# Editing a minibinder against a CheW-like domain

The target is a CheW-like domain-containing protein from Gammaproteobacteria.

Target sequence: MNVDEVPSLLVPITDRRLLLPMVSIAETLPYKQPQEPKKIEGCKWYLGDILWRGIMVPMISYEAINGDAIADIKGVTQMVVLNNTGVHPKLPFICFPTQGIPRLSRVTNDSIVEDQMIVPKAFDQMNVHVAGEPAAIPNISKLEQAYVQLMSL

Starting binder: MKMTKKEKLDKKFIEEAYIEIYGLILNETDNPLKYAREAGKLAKKYKDFEEFIKALKKLLPDYPVIIRALNKLLKEYRASS

In silico complex, binder last:
């Protein structure tokens, strides 16, 4: 019996995967183009807002916020809406586009190890291998903080 | 003899709390795998939910978002008792 299994998703983005516990995810769904993207000077990672379940949710590029190129639109087929961490309680949700359908991963403490050979990007919490597959764990509250700062400035 | 009502409730709450806290440990702490492993040991060790929450607070005292989540879970547990 695998006690301590935590249901998680391996979420494909450009050239890598993100590991997200399912409790961090509000929904995965087909990609939805942001409505009238706002142009904010010097910001390449804010893609605009989408209407989701009757509320406006900001869409960010996980690639671009980390200093990488925005994903090739031909590969963007899905998106993930993240639950609020509670660090910024008035920000309800953030979403980002993904490069396909996330895959289920049941994480145990025995199946996950740090990959110290990879330098974490600015918004990665840690790079890991999960059952031998490389992934990055995102720092979700840091994503939230970046959006809060963008809109307050 | 069947498990008591309390034993079933506590087992359910420990499992669900561990899964919920695991997400915050991974995404929001500075030592995700260390804290995840220690939290897993506590989830196996404790059969009483309130003692489990107390142990988690001792493990992660410097993470206000986690402490708030633990207090919310404790409130839900007490409302379910």
């Amino acid at each position: 019996m695998n006690v301590d299994e935590v249901p998680s998703l391996l979420v494909p983005i450009t050239d890598r995967r993100l590991l997200l516990p399912m409790v961090s995810i509000a929904e995965t769904l087909p990609y939805k183009q942001p409505q009238e993207p706002k142009k904010i000077e010097g910001c390449k990672w804010y893609l605009g807002d989408i209407l989701w379940r009757g509320i406006m949710v900001p869409m960010i590029s996980y690639e671009a916020i980390n200093g990488d190129a925005i994903a090739d639109i031909k590969g963007v087929t899905q998106m993930v809406v993240l639950n609020n961490t509670g660090v910024h309680p008035k920000l309800p949700f953030i979403c980002f586009p993904t490069q396909g359908i996330p895959r289920l991963s049941r994480v145990t403490n025995d199946s996950i190890v740090e990959d110290q050979m990879i330098v974490p990007k600015a918004f990665d919490q840690m790079n890991v291998h999960v059952a031998g597959e490389p992934a990055a764990i995102p720092n979700i509250s840091k994503l939230e903080q970046a959006y809060v700062q963008l809109m307050s400035l | 003899m069947k498990m008591t009502k309390k034993e079933k409730l506590d087992k359910k709450f420990i499992e669900e709390a561990y899964i919920e806290i695991y997400g915050l440990i991974l995404n929001e702490t500075d030592n995700p795998l260390k804290y995840a492993r220690e939290a897993g040991k506590l989830a196996k060790k404790y059969k009483d939910f309130e003692e489990f929450i107390k142990a988690l607070k001792k493990l992660l005292p410097d993470y206000p978002v986690i402490i708030r989540a633990l207090n919310k879970l404790l409130k839900e547990y007490r409302a379910s008792s």

Every structure and binding outcome here comes from computation, not experiment.

## Design 1

Q: What does T4S + P32Y + L33P do to the starting baseline?

A: It is predicted to diminish binding sharply. In helix 2, Y32 gains a backbone hydrogen bond from target I112, but P33 gives up leucine's contacts with target I112, V113, E114 and M126. Proline may also distort the helix. Loop position 4 stays off the interface.

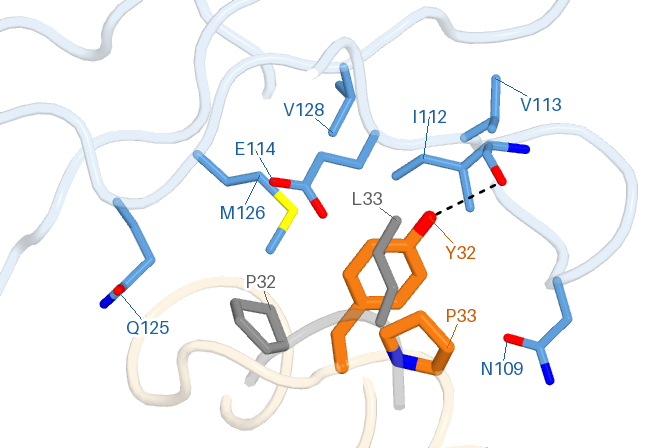
P32Y + L33P near target I112 and M126, with old side chains gray, new ones orange and target residues blue. Throughout, dashed lines are the polar contacts of just the one model drawn; the discussion ignores those that don't recur across predictions.

## Design 2

Q: How does E28R + R37E + G40P fare?

A: Predicted binding drops steeply, and no reliable pose emerges. The charge reversals replace helix 1's E28, which hydrogen-bonds to target I140 and S141, and helix 2's R37, which bonds to target N109 and I112. P40 may strain helix 2 as well.

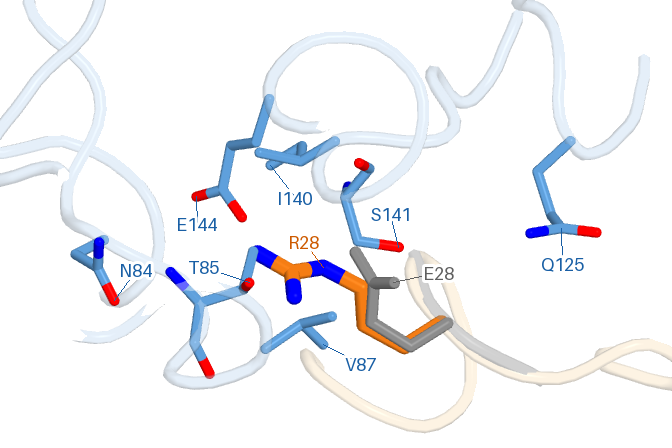
E28R, overlaid on the earlier pose, near target I140 and S141.

## Design 3

Q: What about E28Y + R37E + V65I?

A: These edits are predicted to diminish binding greatly. Y28 reaches target E144 but drops glutamate's hydrogen bonds to I140 and S141, while E37 only grazes target N109. In helix 4, I65 keeps target V87 and loses G86.

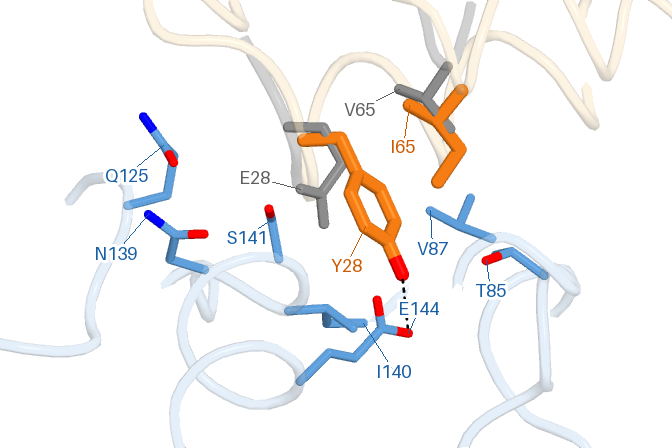
E28Y + V65I near target V87, S141 and E144.

## Design 4

Q: What follows from Y22F + N27Q + R37K?

A: The trio is predicted to diminish binding. In helix 1, F22 lacks the hydroxyl that bonds to target N109, and the longer Q27 loses hydrogen bonds to target Q125 and P138. K37 gives up arginine's bonds too.

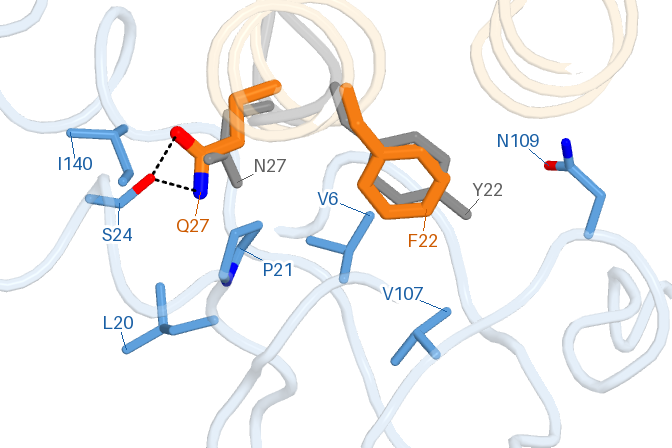
N27Q + Y22F near target S24, N109 and I140.

## Design 5

Q: Where does I19V + N27E + R68A lead?

A: Binding is predicted to diminish. Helix 1's V19 still meets target P7, but helix 4's A68 cannot reach target G86. E27 loses the bond to target P138's backbone, probably because a carboxylate cannot donate a hydrogen bond as asparagine does.

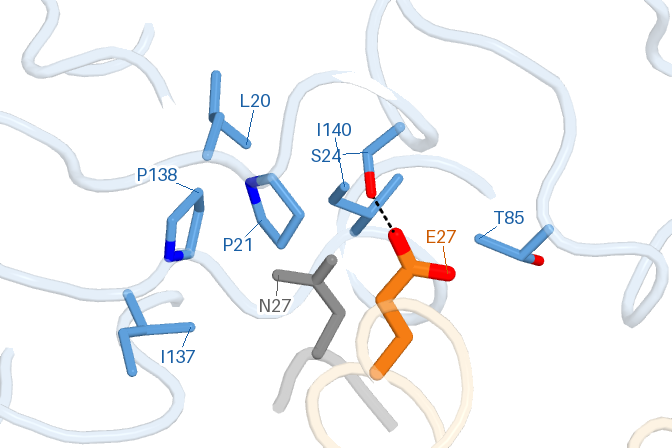
N27E near target S24, P138 and I140.

## Design 6

Q: What does L26M + R37K + R68K do?

A: It is predicted to boost binding and becomes the baseline. In helix 1, M26 touches target P21 and I137 as leucine does, and its flexibility may improve the fit. Both lysines lose arginine's hydrogen bonds to the target backbone, so the contacts don't explain the gain.

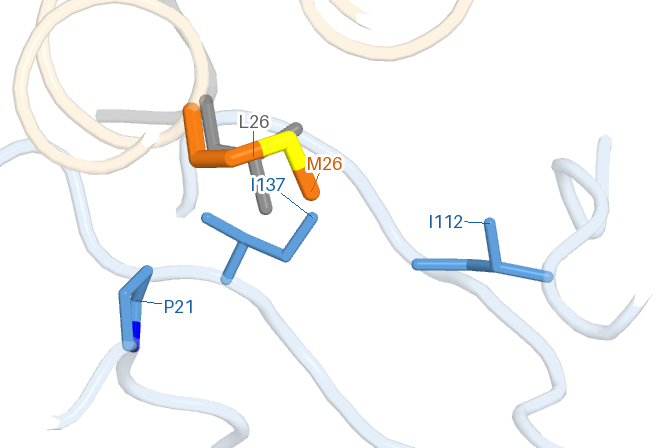
L26M near target P21 and I137.

## Design 7

Q: How does N27Q + E28H + P32Y compare?

A: It is predicted to diminish binding heavily. Q27 loses hydrogen bonds to target S24 and P138, and H28 shifts from target S141 toward T85 and V87. Y32 adds contacts with target I112 and I137, apparently too little to compensate.

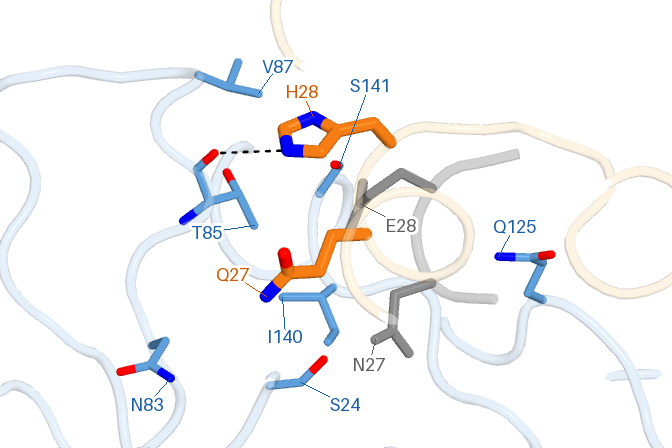
N27Q + E28H near target S24, T85 and S141.

## Design 8

Q: And I19Q + N27Q + K68R?

A: Weaker binding is predicted. Q19 trades contact with target V6 for a hydrogen bond to E5's backbone, and R68 only brushes target G86. Q27 again misses target Q125 and P138, suggesting that asparagine's length matters.

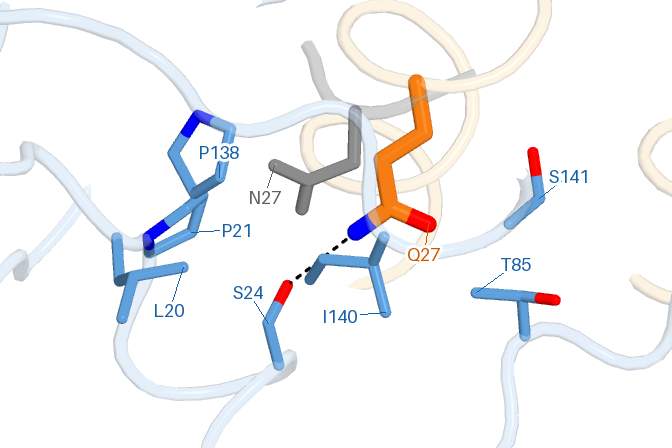
N27Q near target S24, P138 and I140.

## Design 9

Q: What comes of E20M + G23S + L33V?

A: The set is predicted to diminish binding markedly. The shorter V33 keeps target I112 and M126 but loses V113, E114 and V128. In helix 1, M20 finds no lasting partner, while S23 presses against target P21, where space may be tight.

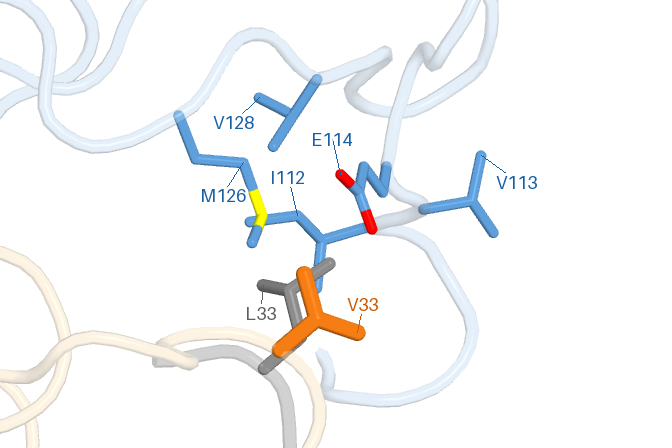
L33V near target I112, M126 and V128.

## Design 10

Q: What happens with Y22L + M26L + N27Q?

A: Predicted binding falls sharply, leaving no dependable pose. Leucine already works at 26 in the starting binder, so suspicion falls more on losing Y22's ring, which lies against target V6 and P21, and N27's hydrogen bonds.

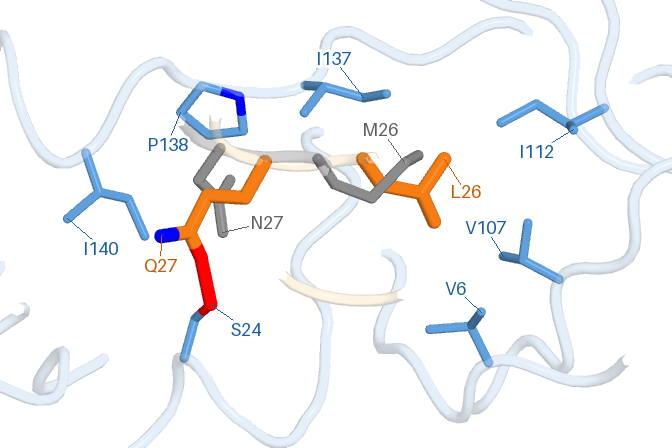
N27Q + M26L near target S24, I137 and P138.

## Design 11

Q: How does E15I + Y22M + D30H perform?

A: It is predicted to diminish binding substantially. In helix 1, I15 loses target V3, and M22 keeps target V6 but loses P21, perhaps for want of a broad ring. Loop position 30 skims target Q125 either way.

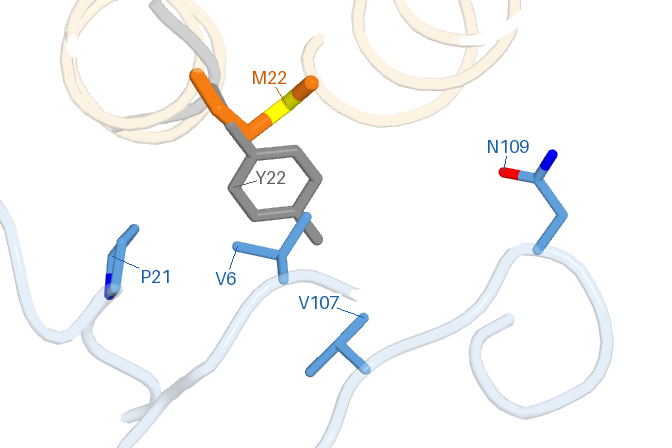
Y22M near target V6 and P21.

## Design 12

Q: What about E15I + M26K + K37Q?

A: A large loss of binding is predicted, with no trustworthy pose. K26 would put a charge against nonpolar target P21 and I137, a plausible cause. However, the edits also replace E15, beside target M1 and V3, and K37, beside target N109.

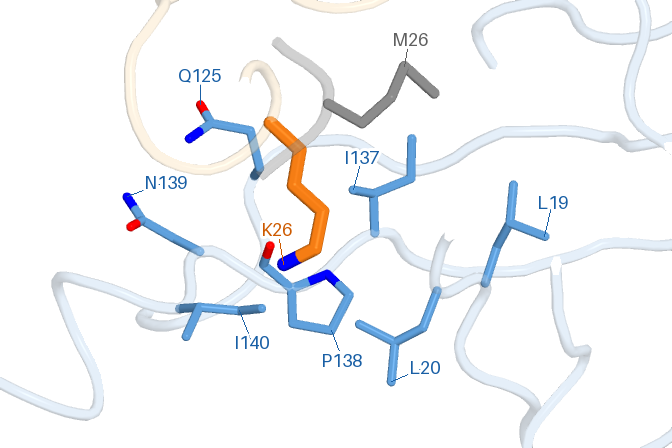
M26K, overlaid on the earlier pose, near target L19 and I137.

## Design 13

Q: What does E15W + D30T + V65W do?

A: Predicted binding is essentially unchanged, and the baseline stays. W15 keeps target V3 but not M1, W65 keeps target V87 but not G86, and T30 still skims target Q125. Positions 15 and 65 seem to have room for bulk.

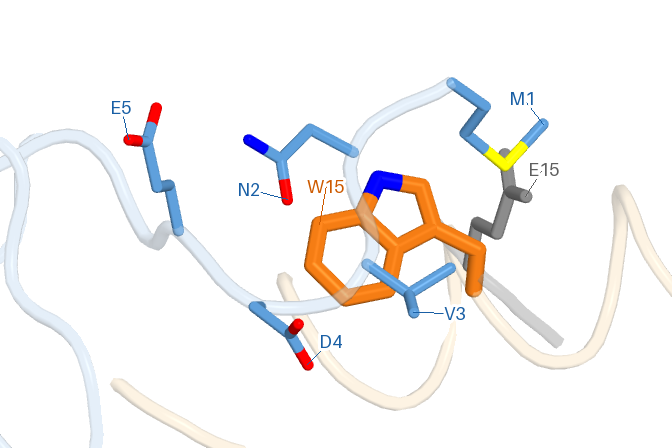
E15W near target M1 and V3.

## Design 14

Q: Where does M26V + E28A + T29I land?

A: It is predicted to diminish binding severely. V26 falls short of target I137, and A28 has no polar group to hydrogen-bond with target I140 or S141. In the loop, I29 retains a backbone bond to target Q125.

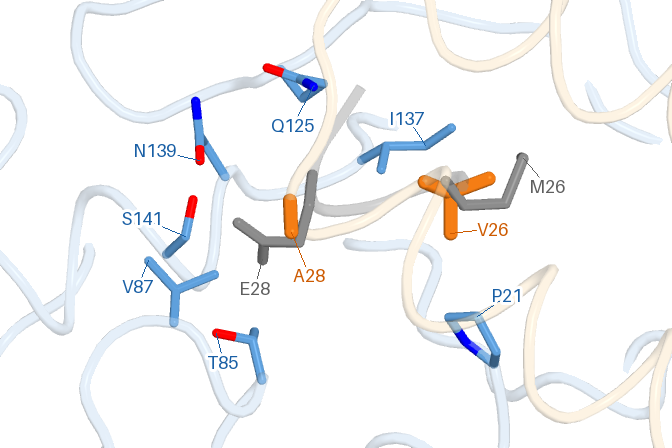
E28A + M26V near target P21, I137 and S141.

## Design 15

Q: What follows from Y18E + I19Q + Y22E?

A: These helix 1 edits are predicted to diminish binding drastically, and no pose is convincing. The original side chains cover target V3, V6 and P21, a greasy surface that probably suits charged and polar replacements poorly.

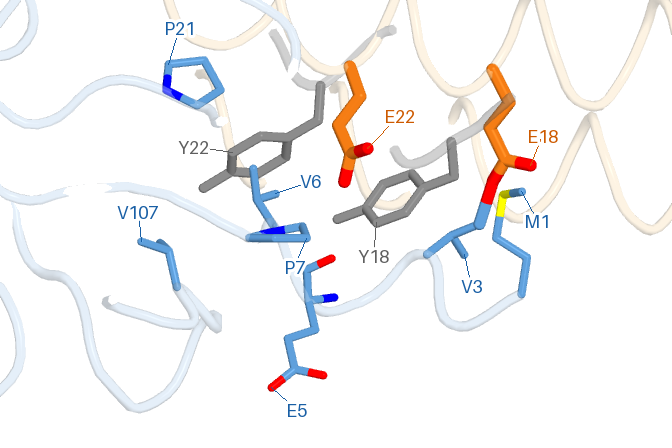
Y22E + Y18E near target V3, V6 and P21.

## Design 16

Q: How does E15A + E20I + G23A fare?

A: Much weaker binding is predicted. A15 loses target V3, and I20 stays marginal at target V23. A23 meets target P21, while binder M26 loses that contact and binder N27 loses target S24 and Q125. Even a methyl group may crowd this spot.

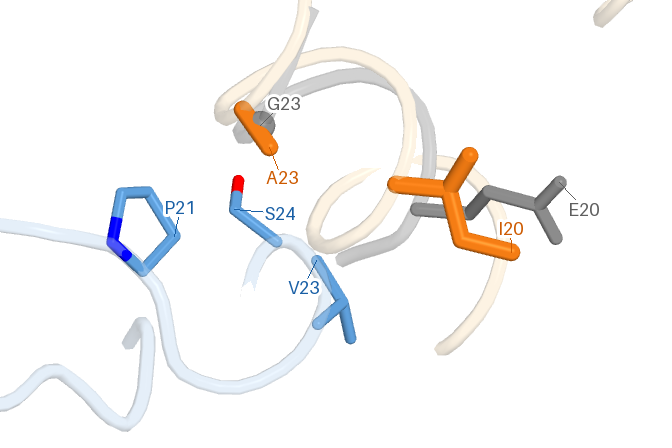
G23A + E20I near target P21, V23 and S24.

## Design 17

Q: What does I19R + E28H + A43Y do?

A: It is predicted to boost binding and becomes the baseline. R19 swaps contact with target V6 for hydrogen bonds to the V3 and E5 backbone. Helix 2's Y43 reaches target V3 and D4, which alanine does not, and bonds to V3's backbone. Unlike in design 7, H28 keeps a bond to target S141. Holding the target's N-terminal stretch may help, though no edit is tested alone.

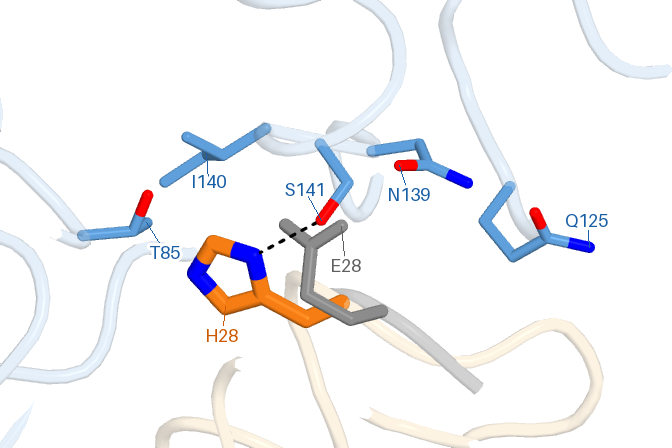
E28H near target I140 and S141.

## Design 18

Q: And Y22V + L33V + A36H?

A: This combination is predicted to diminish binding strongly. V22 keeps only target V6, losing V107 and N109, and V33 loses target I112. Helix 2's H36 touches target V107, T108 and N109 but forfeits alanine's backbone bond to N109.

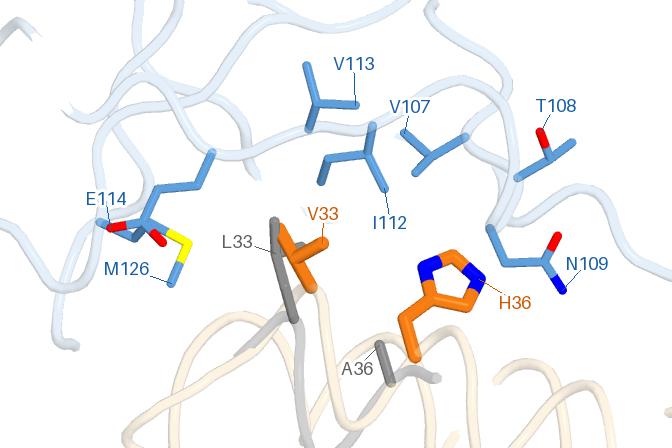
L33V + A36H near target V107, N109 and I112.

## What this target wants

Design 17 is the best overall, with a confidently modelled interface and far stronger predicted binding than the start. It carries I19R + L26M + E28H + R37K + A43Y + R68K.

Final binder: MKMTKKEKLDKKFIEEAYREIYGLIMNHTDNPLKYAKEAGKLYKKYKDFEEFIKALKKLLPDYPVIIKALNKLLKEYRASS

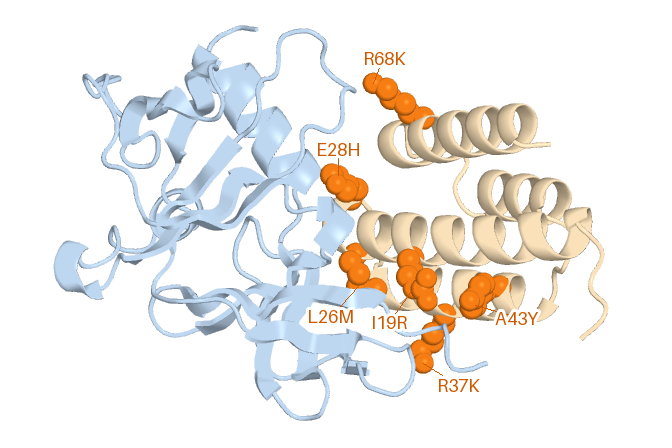
The final complex, with the target pale blue, the binder pale orange and changed side chains as orange spheres.

Because edits come in groups, single-position preferences are inferences. The predictions favor a nonpolar core: Y22 against target V6 and V107, with its hydroxyl at N109; methionine or leucine at 26 against target P21 and I137; and L33 against target I112 and M126.

Around that core, they favor hydrogen bonding: N27 to target S24 and P138, glutamate or histidine at 28 to target S141, and R19 and Y43 to the target's N-terminal backbone. Binder positions 15, 30 and 65 appear more forgiving.

The predictions argue against replacing Y22 or N27, even conservatively, shortening L33 or adding a side chain at G23. They also disfavor charge at 26, glutamate at 37 and new prolines in helix 2.